Engineer: The target is a peptidase M15A C-terminal domain-containing protein from Pseudomonadota: MNLKLSFHPEFCQDTLCHSDTALRCGLDNSCPPELLDNLGRLSALLGDIHRSLNICTGALKVNSGFRAEALNEKVGGVPNSQHCVGLAADVVCPEFGSPYDLALAIAQLPCEFDQLILEFGKWVHVSAAPLGQTPRRECLSIFSKDEGYLEGIVKR

The starting binder is a nanobody, numbered sequentially rather than by an antibody scheme: QVQLQESGGGLVQAGGSLRLSCAASGTTVSKHRMGWYRQAPGKEREFVATIQYLDYARYADSVKGRFTISRDNAKNTVYLQMNSLKPEDTAVYYCAVRKLERGYYSDEFSYWGQGTQVTVSS

A model of the two together, with the target as the first chain:
């Protein structure tokens, strides 16, 4: 047991670091020790969202959490992704509603997310701010690379 | 291409009010988050206010309760209503705009106006 780590039971290190793509490609997606505080902050944020929306146990699915640099490149992530520093997760919750419904609900919570992004109409990217930085509570949508980011949670 | 035009500065007595305006012009294909910063002589530029999605506004502690940020969506214009002004509010006030992008950690702004002087006399 590592006494320095505090993770929400639903959003533990195994859940946040799991990647089927990393396993298929033989990539190491273990979170480095220096990023575990970040991952703990992400875990707490996801726990707050889960509780605040009264989501059933196991229903808020983490499709992608921490991404090692090689994994991030493999999945086409942006170069300075918050996933690579253990501060972001891509989530869905079909029991709650569409990705749009989930993103809009999170946007109205008082929780301290840094970025909340409805991505391609398919999942919700949510991130925590690093220690010492004020969370931006920035809400964006993106539906294609060519269109780029839009302010707010936009229904398409 | 993005240009920011501040207006509404001037000289005012302590306890008075001013309303600053910031109109953005340029290409319409990019939308930007807008805010206000200020810089007094010999000091670093400091955050004043920002407004974003769902009318969420954030204020520096030094101006909270006295200043109000607002937006006119039809004109892509942001306002700063400054009430109960103090000599300590004397500064050049800058409108700032941030390009929307994923993965950015700081409140760094991409474009700045030239500023408008606010002087509060006692």

Where does it sit?

Analyst: Its CDR2 loop lies against the target's helix residue Ala107, strand residue Cys139, and loops Pro135–Arg137 and Glu151–Ile153. CDR3 reaches target residues including Gln115, Glu138 and Leu140. Nothing here is measured; every structure and effect on binding is a model's prediction. Each variant is compared with the parent, the best design so far.

Engineer: Binder Gln52 rests on target Arg137 and hydrogen-bonds to the backbone there and at Arg136. With Gln52→Asn, which way would binding move?

Analyst: Downward, the prediction says, and no reliable pose emerges. Asparagine keeps the amide but is a carbon shorter, so it may fall short of that backbone.

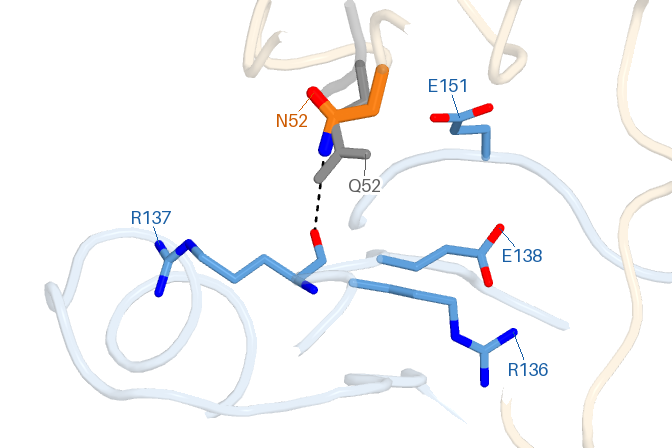
Gln52→Asn near target Arg136 and Arg137, with old side chains gray, new ones orange and target residues blue. Each close-up shows one of several predicted models, with close polar atoms joined by dashes; the description keeps to bonds found in a majority of the models.

Engineer: Take His32→Lys + Gln52→Glu, where binder His32 only grazes target Glu151. Variant and parent bind about equally: true or false?

Analyst: True, as modelled. Lys32 forms a salt bridge with target Glu151, and Glu52 with target Arg137. These may merely offset the loss of Gln52's backbone bonds.

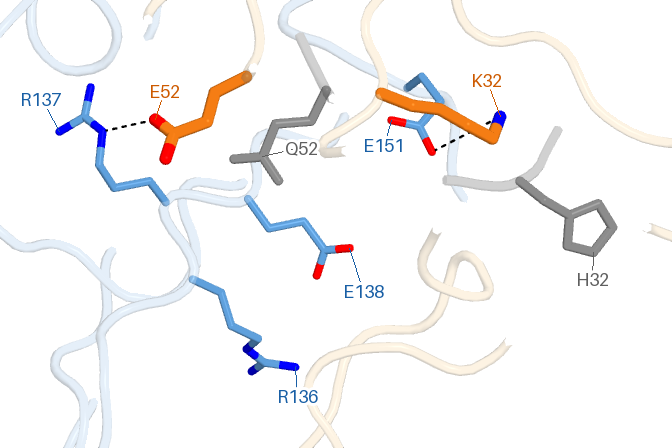
His32→Lys + Gln52→Glu near target Arg137 and Glu151.

Engineer: Binder Tyr53 packs against target Ala107, Cys139, Gly152 and Ile153, and hydrogen-bonds to Glu151 and Ile153. Binder Leu54 also touches Ala107. Does Tyr53→Phe + Leu54→His make the binder less effective?

Analyst: Yes, less effective in the prediction, with an uncertain pose. Phenylalanine lacks the hydroxyl, and histidine brings polarity to a nonpolar contact. Either could be responsible.

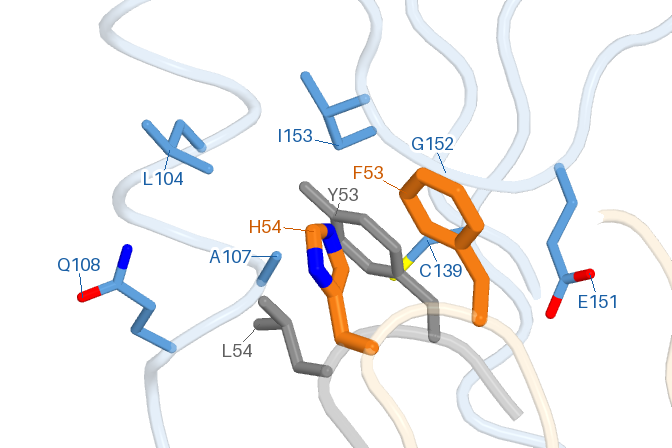
Tyr53→Phe + Leu54→His overlaid on the parent's pose, near target Ala107 and Ile153.

Engineer: Binder Thr28 has no lasting target contact, and Arg33 brushes target Arg136 and Glu138. After Thr28→Pro + Arg33→Lys, how well does it bind?

Analyst: About as well as before, by computation. Pro28 stays off the target, while Lys33 keeps the positive charge and pairs with target Glu138, to no evident net gain.

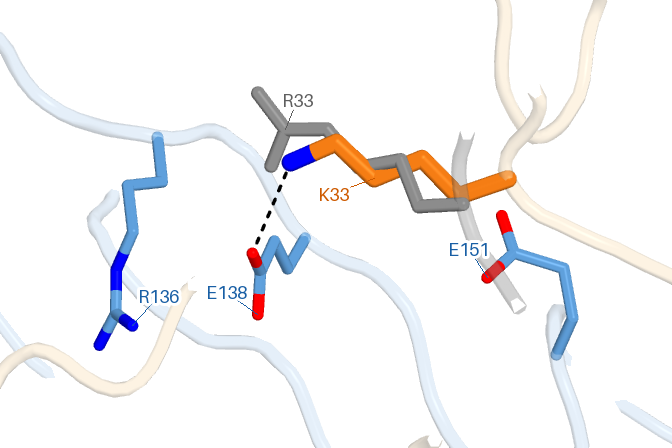
Arg33→Lys near target Arg136, Glu138 and Glu151.

Engineer: Tyr53→Lys + Ser106→Pro replaces the packed tyrosine and a serine that skims target Arg136. Better binder or worse?

Analyst: A worse one is predicted, without a dependable pose. Lysine puts a charge where a ring meets largely nonpolar surface, though proline could also distort CDR3.

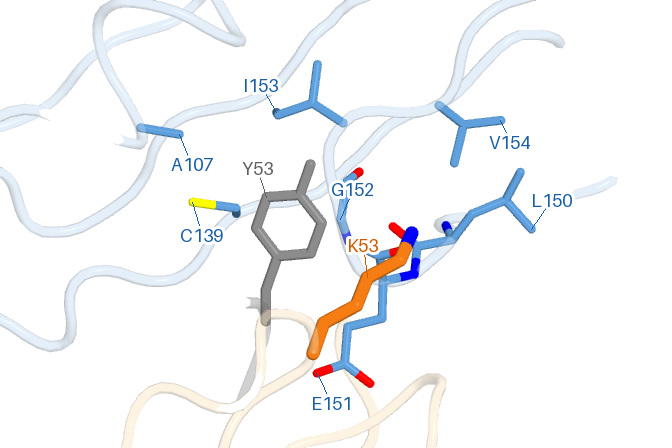
Tyr53→Lys overlaid on the parent's pose, near target Cys139, Gly152 and Ile153.

Engineer: Binder Leu54 touches target Ala107, and Arg58 hydrogen-bonds to the backbone of target Pro135. Say what Leu54→Ile + Arg58→Ile does to the interaction.

Analyst: It is expected to loosen it, and the placement becomes unclear. Ile54 branches closer to the backbone and may fit differently, while Ile58's side chain cannot hydrogen-bond. The effects cannot be separated.

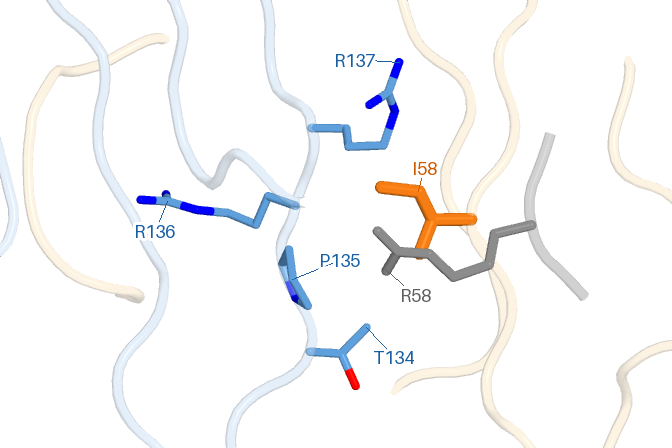
Arg58→Ile near target Pro135, Arg136 and Arg137.

Engineer: Binder Gly103 bonds through its backbone to target Gln115. If the parent acquires Gly103→Thr, where does binding go?

Analyst: Nowhere; the prediction stays flat. Thr103 hydrogen-bonds to target Gln82 and Arg136 instead, apparently an even trade.

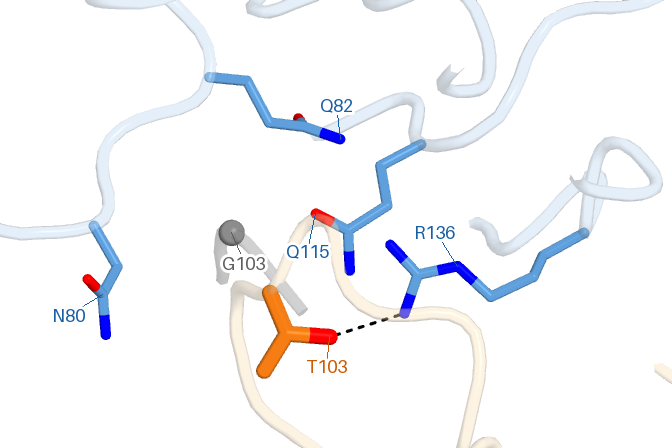
Gly103→Thr near target Gln82, Gln115 and Arg136.

Engineer: Leu54→Asn changes only the leucine against target Ala107. I claim it binds like the parent. True or false?

Analyst: False; it is predicted to bind worse, with no settled pose. Alanine's methyl group offers an amide no bonding partner, so this spot likely suits a nonpolar side chain.

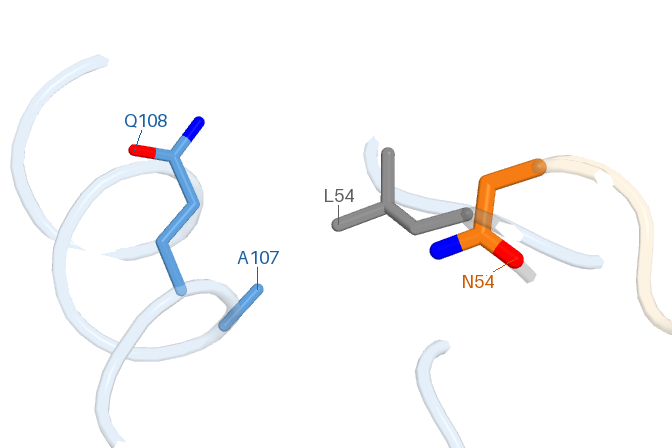
Leu54→Asn near target Ala107 and Gln108.

Engineer: Does Tyr53→Gln, replacing the ring against target Cys139, Gly152 and Ile153, reduce the binder's effectiveness?

Analyst: Yes, according to the model, which cannot place it with confidence. Glutamine can hydrogen-bond but probably cannot replace the ring's broad packing face.

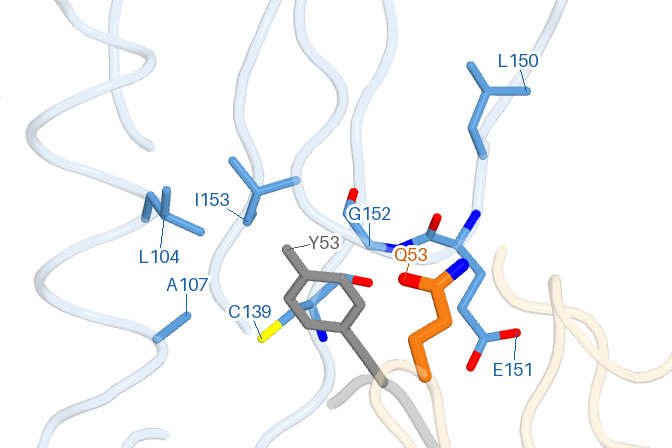
Tyr53→Gln overlaid on the parent's pose, near target Cys139, Gly152 and Ile153.

Engineer: How well does it bind after Tyr53→Arg, at that same contact?

Analyst: Less well than the parent, as computed, and the pose is doubtful. Arginine has size and a flat end, but its charge and flexibility presumably suit this patch poorly.

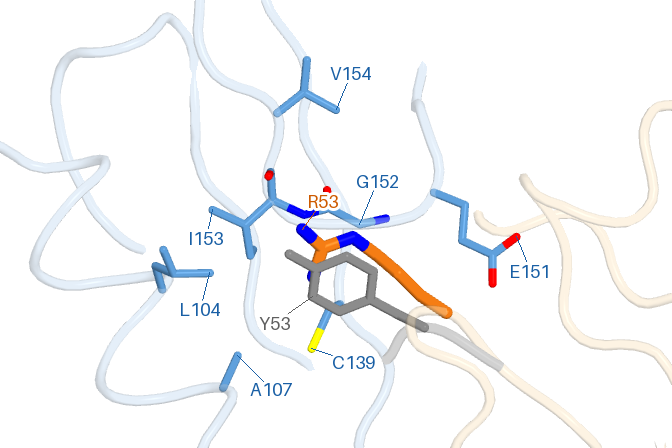
Tyr53→Arg overlaid on the parent's pose, near target Ala107, Cys139 and Ile153.

Engineer: Tyr53→Asn + Asp107→Tyr changes that ring and a binder aspartate that lightly touches target Arg136. Is the binder better or worse?

Analyst: Worse, in the prediction, with no clear pose. A small amide at 53 likely leaves the patch uncovered, although the bulky new tyrosine may contribute.

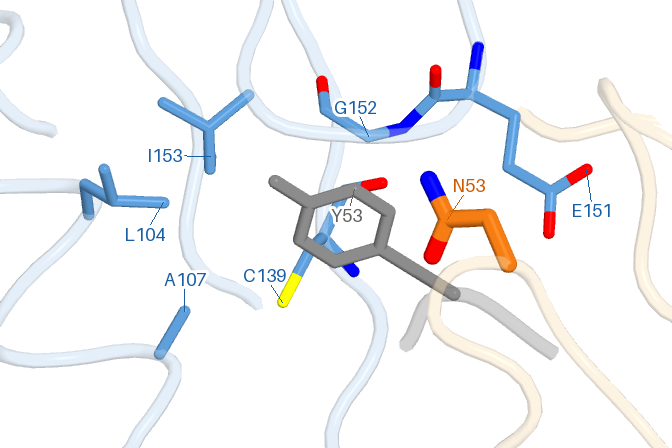
Tyr53→Asn overlaid on the parent's pose, near target Cys139, Gly152 and Ile153.

Engineer: Binder Leu100 lies against target Leu140, Leu150 and Glu151, and Ser106 skims target Arg136. What does Leu100→Ile + Ser106→Arg do to the interaction?

Analyst: Nothing notable; the modelled interaction holds. Ile100 packs against target Leu140 and Tyr149, Arg106 finds no steady partner, and binder Arg102 loses its bond to target His83. Position 100 seems to tolerate another hydrophobic shape.

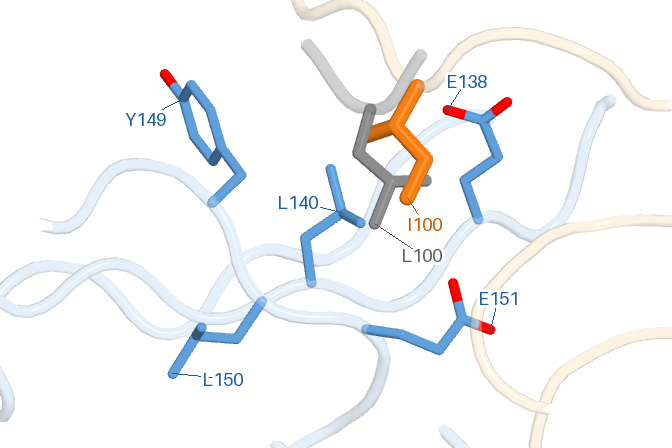
Leu100→Ile near target Leu140, Tyr149 and Leu150.

Engineer: Binder Arg98 forms a salt bridge with target Glu138 but sits near target Arg136, and Tyr53 bonds to target Ile153's backbone. Which way would Tyr53→Phe + Arg98→Asp move binding?

Analyst: Downward, by prediction, leaving the pose unresolved. Aspartate would likely repel target Glu138, and the tyrosine hydroxyl is gone too. Phe53 never appears alone, so the hydroxyl's worth remains open.

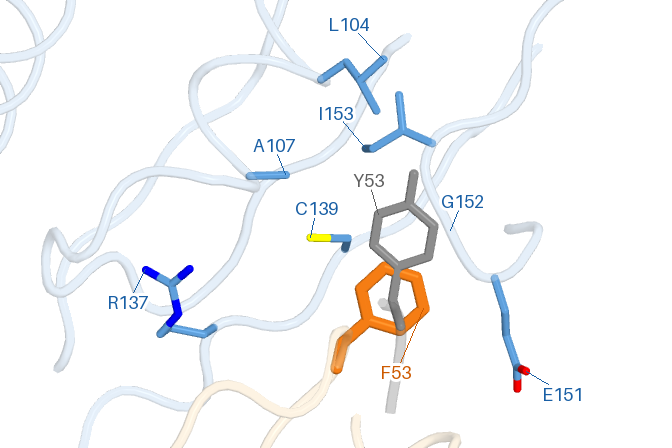
Tyr53→Phe near target Cys139, Gly152 and Ile153.

Engineer: Binder Arg58 bonds to target Pro135, and Tyr104 grazes target Gln82 and Arg136. Arg58→Ala + Tyr104→His binds about like the parent: true or false?

Analyst: False; predicted binding is worse, and no convincing pose appears. Alanine gives up a polar side chain beside the target's backbone, which may matter, but histidine's share is unknown.

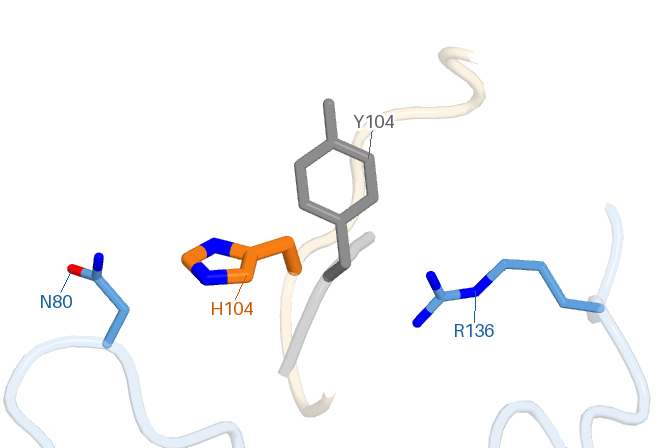
Tyr104→His near target Asn80 and Arg136.

Engineer: Does Arg58→Asn + Tyr104→Gly, altering those same contacts, make the binder less effective?

Analyst: No, it is predicted to be more effective, and this variant becomes the parent. Asn58 has no persistent contact, while Gly104's backbone hydrogen-bonds to target Arg136. Glycine may let the loop approach, and removing Arg58 may ease repulsion from the target's arginines. Charge alone cannot explain it, since the Ala58 and Ile58 variants remove it too.

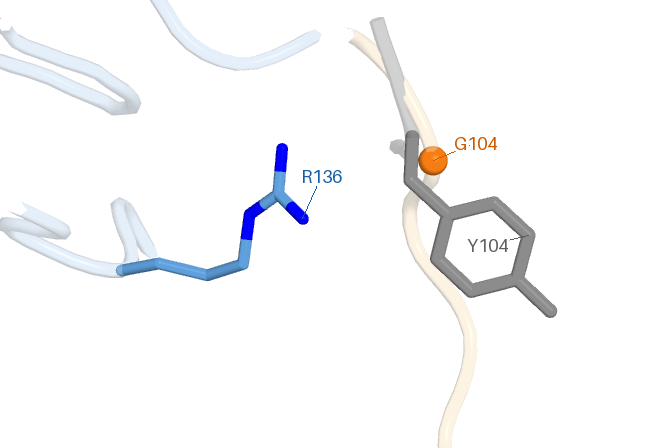
Tyr104→Gly near target Arg136.

Engineer: On this parent, how well does it bind after Leu54→Asp, at the contact with target Ala107?

Analyst: Far less well, the model predicts, with no trustworthy pose. Pressing a carboxylate against nonpolar surface probably strips away its water with nothing in return.

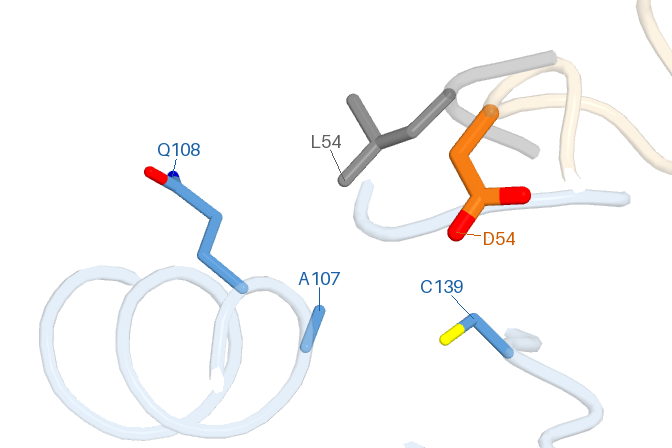
Leu54→Asp overlaid on the parent's pose, near target Ala107, Gln108 and Cys139.

Engineer: Binder Arg33 now forms salt bridges with target Glu138 and Glu151, and Glu101's backbone bonds to target Gln115. Does Arg33→Lys + Glu101→Leu give a better or worse binder?

Analyst: A far better one is predicted, and it becomes the parent. The pose shifts: Lys33 keeps target Glu138, while Leu101 makes no stable contact. Binder Arg98 gains a salt bridge to target Glu151 and escapes target Arg136, and binder Tyr105 bonds to target Glu138 and packs against Leu140. That rearrangement plausibly explains the gain. Lys33 brings no net benefit in its earlier pairing, but neither mutation is isolated here.

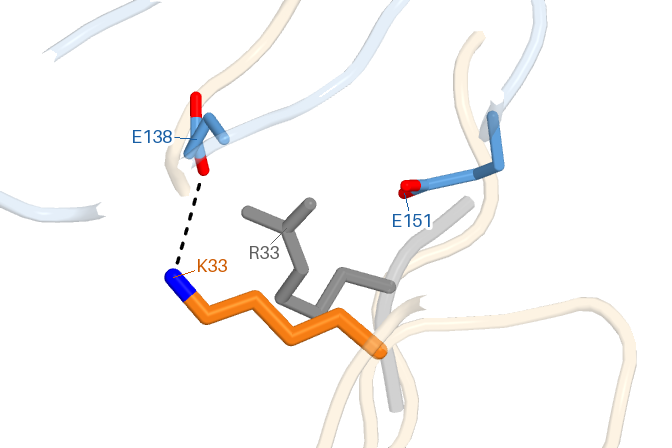
Arg33→Lys near target Glu138 and Glu151.

Engineer: Binder Phe109 has no regular contact with the target. Say what Phe109→Met does to the interaction.

Analyst: It tightens the predicted interaction, so it is kept. Met109 also stays off the target, but binder Arg102 gains a hydrogen bond to target Asp146's backbone. Direct contacts at 109 do not explain this; CDR3 may settle differently.

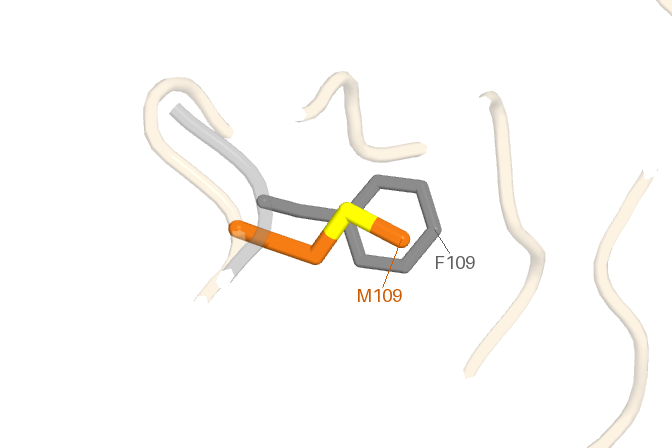
Phe109→Met, with no target residue close enough to draw.

Engineer: Which design is best overall?

Analyst: The one carrying Arg33→Lys + Arg58→Asn + Glu101→Leu + Tyr104→Gly + Phe109→Met, with a confidently modelled interface and far better predicted binding than the start: QVQLQESGGGLVQAGGSLRLSCAASGTTVSKHKMGWYRQAPGKEREFVATIQYLDYANYADSVKGRFTISRDNAKNTVYLQMNSLKPEDTAVYYCAVRKLLRGGYSDEMSYWGQGTQVTVSS

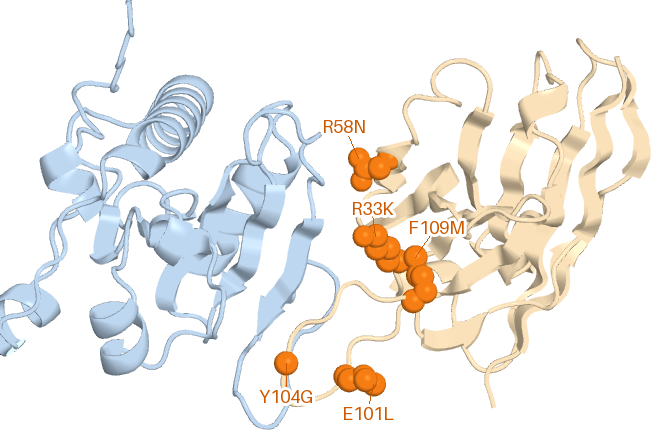
The final complex, with the target pale blue, the binder pale orange and changed side chains as orange spheres.

Engineer: What does this target want from a binder?

Analyst: In CDR2, the predictions favor tyrosine at 53 against target Cys139, Gly152 and Ile153, and leucine at 54 against target Ala107. Position 52 suits glutamine's reach to the target's Arg136–Arg137 backbone. Binder Tyr56 rests on target Arg137, and Asn58 now bonds to target Arg136's backbone.

In CDR3, they favor arginine at 98 for target Glu138 and Glu151, and a hydrophobic residue at 100 near target Tyr149 and Leu150. Binder Tyr105 covers target Leu140 and bonds to Arg136 and Glu138, while binder Arg102 and Asp107 pair with target Asp146 and Arg136, respectively. The improved variants all alter CDR3, so its shape seems worth varying, even away from direct contacts.

They argue against shortening binder residue 52, replacing the ring at 53 with a polar or charged chain, and putting an amide or, especially, an acid at 54.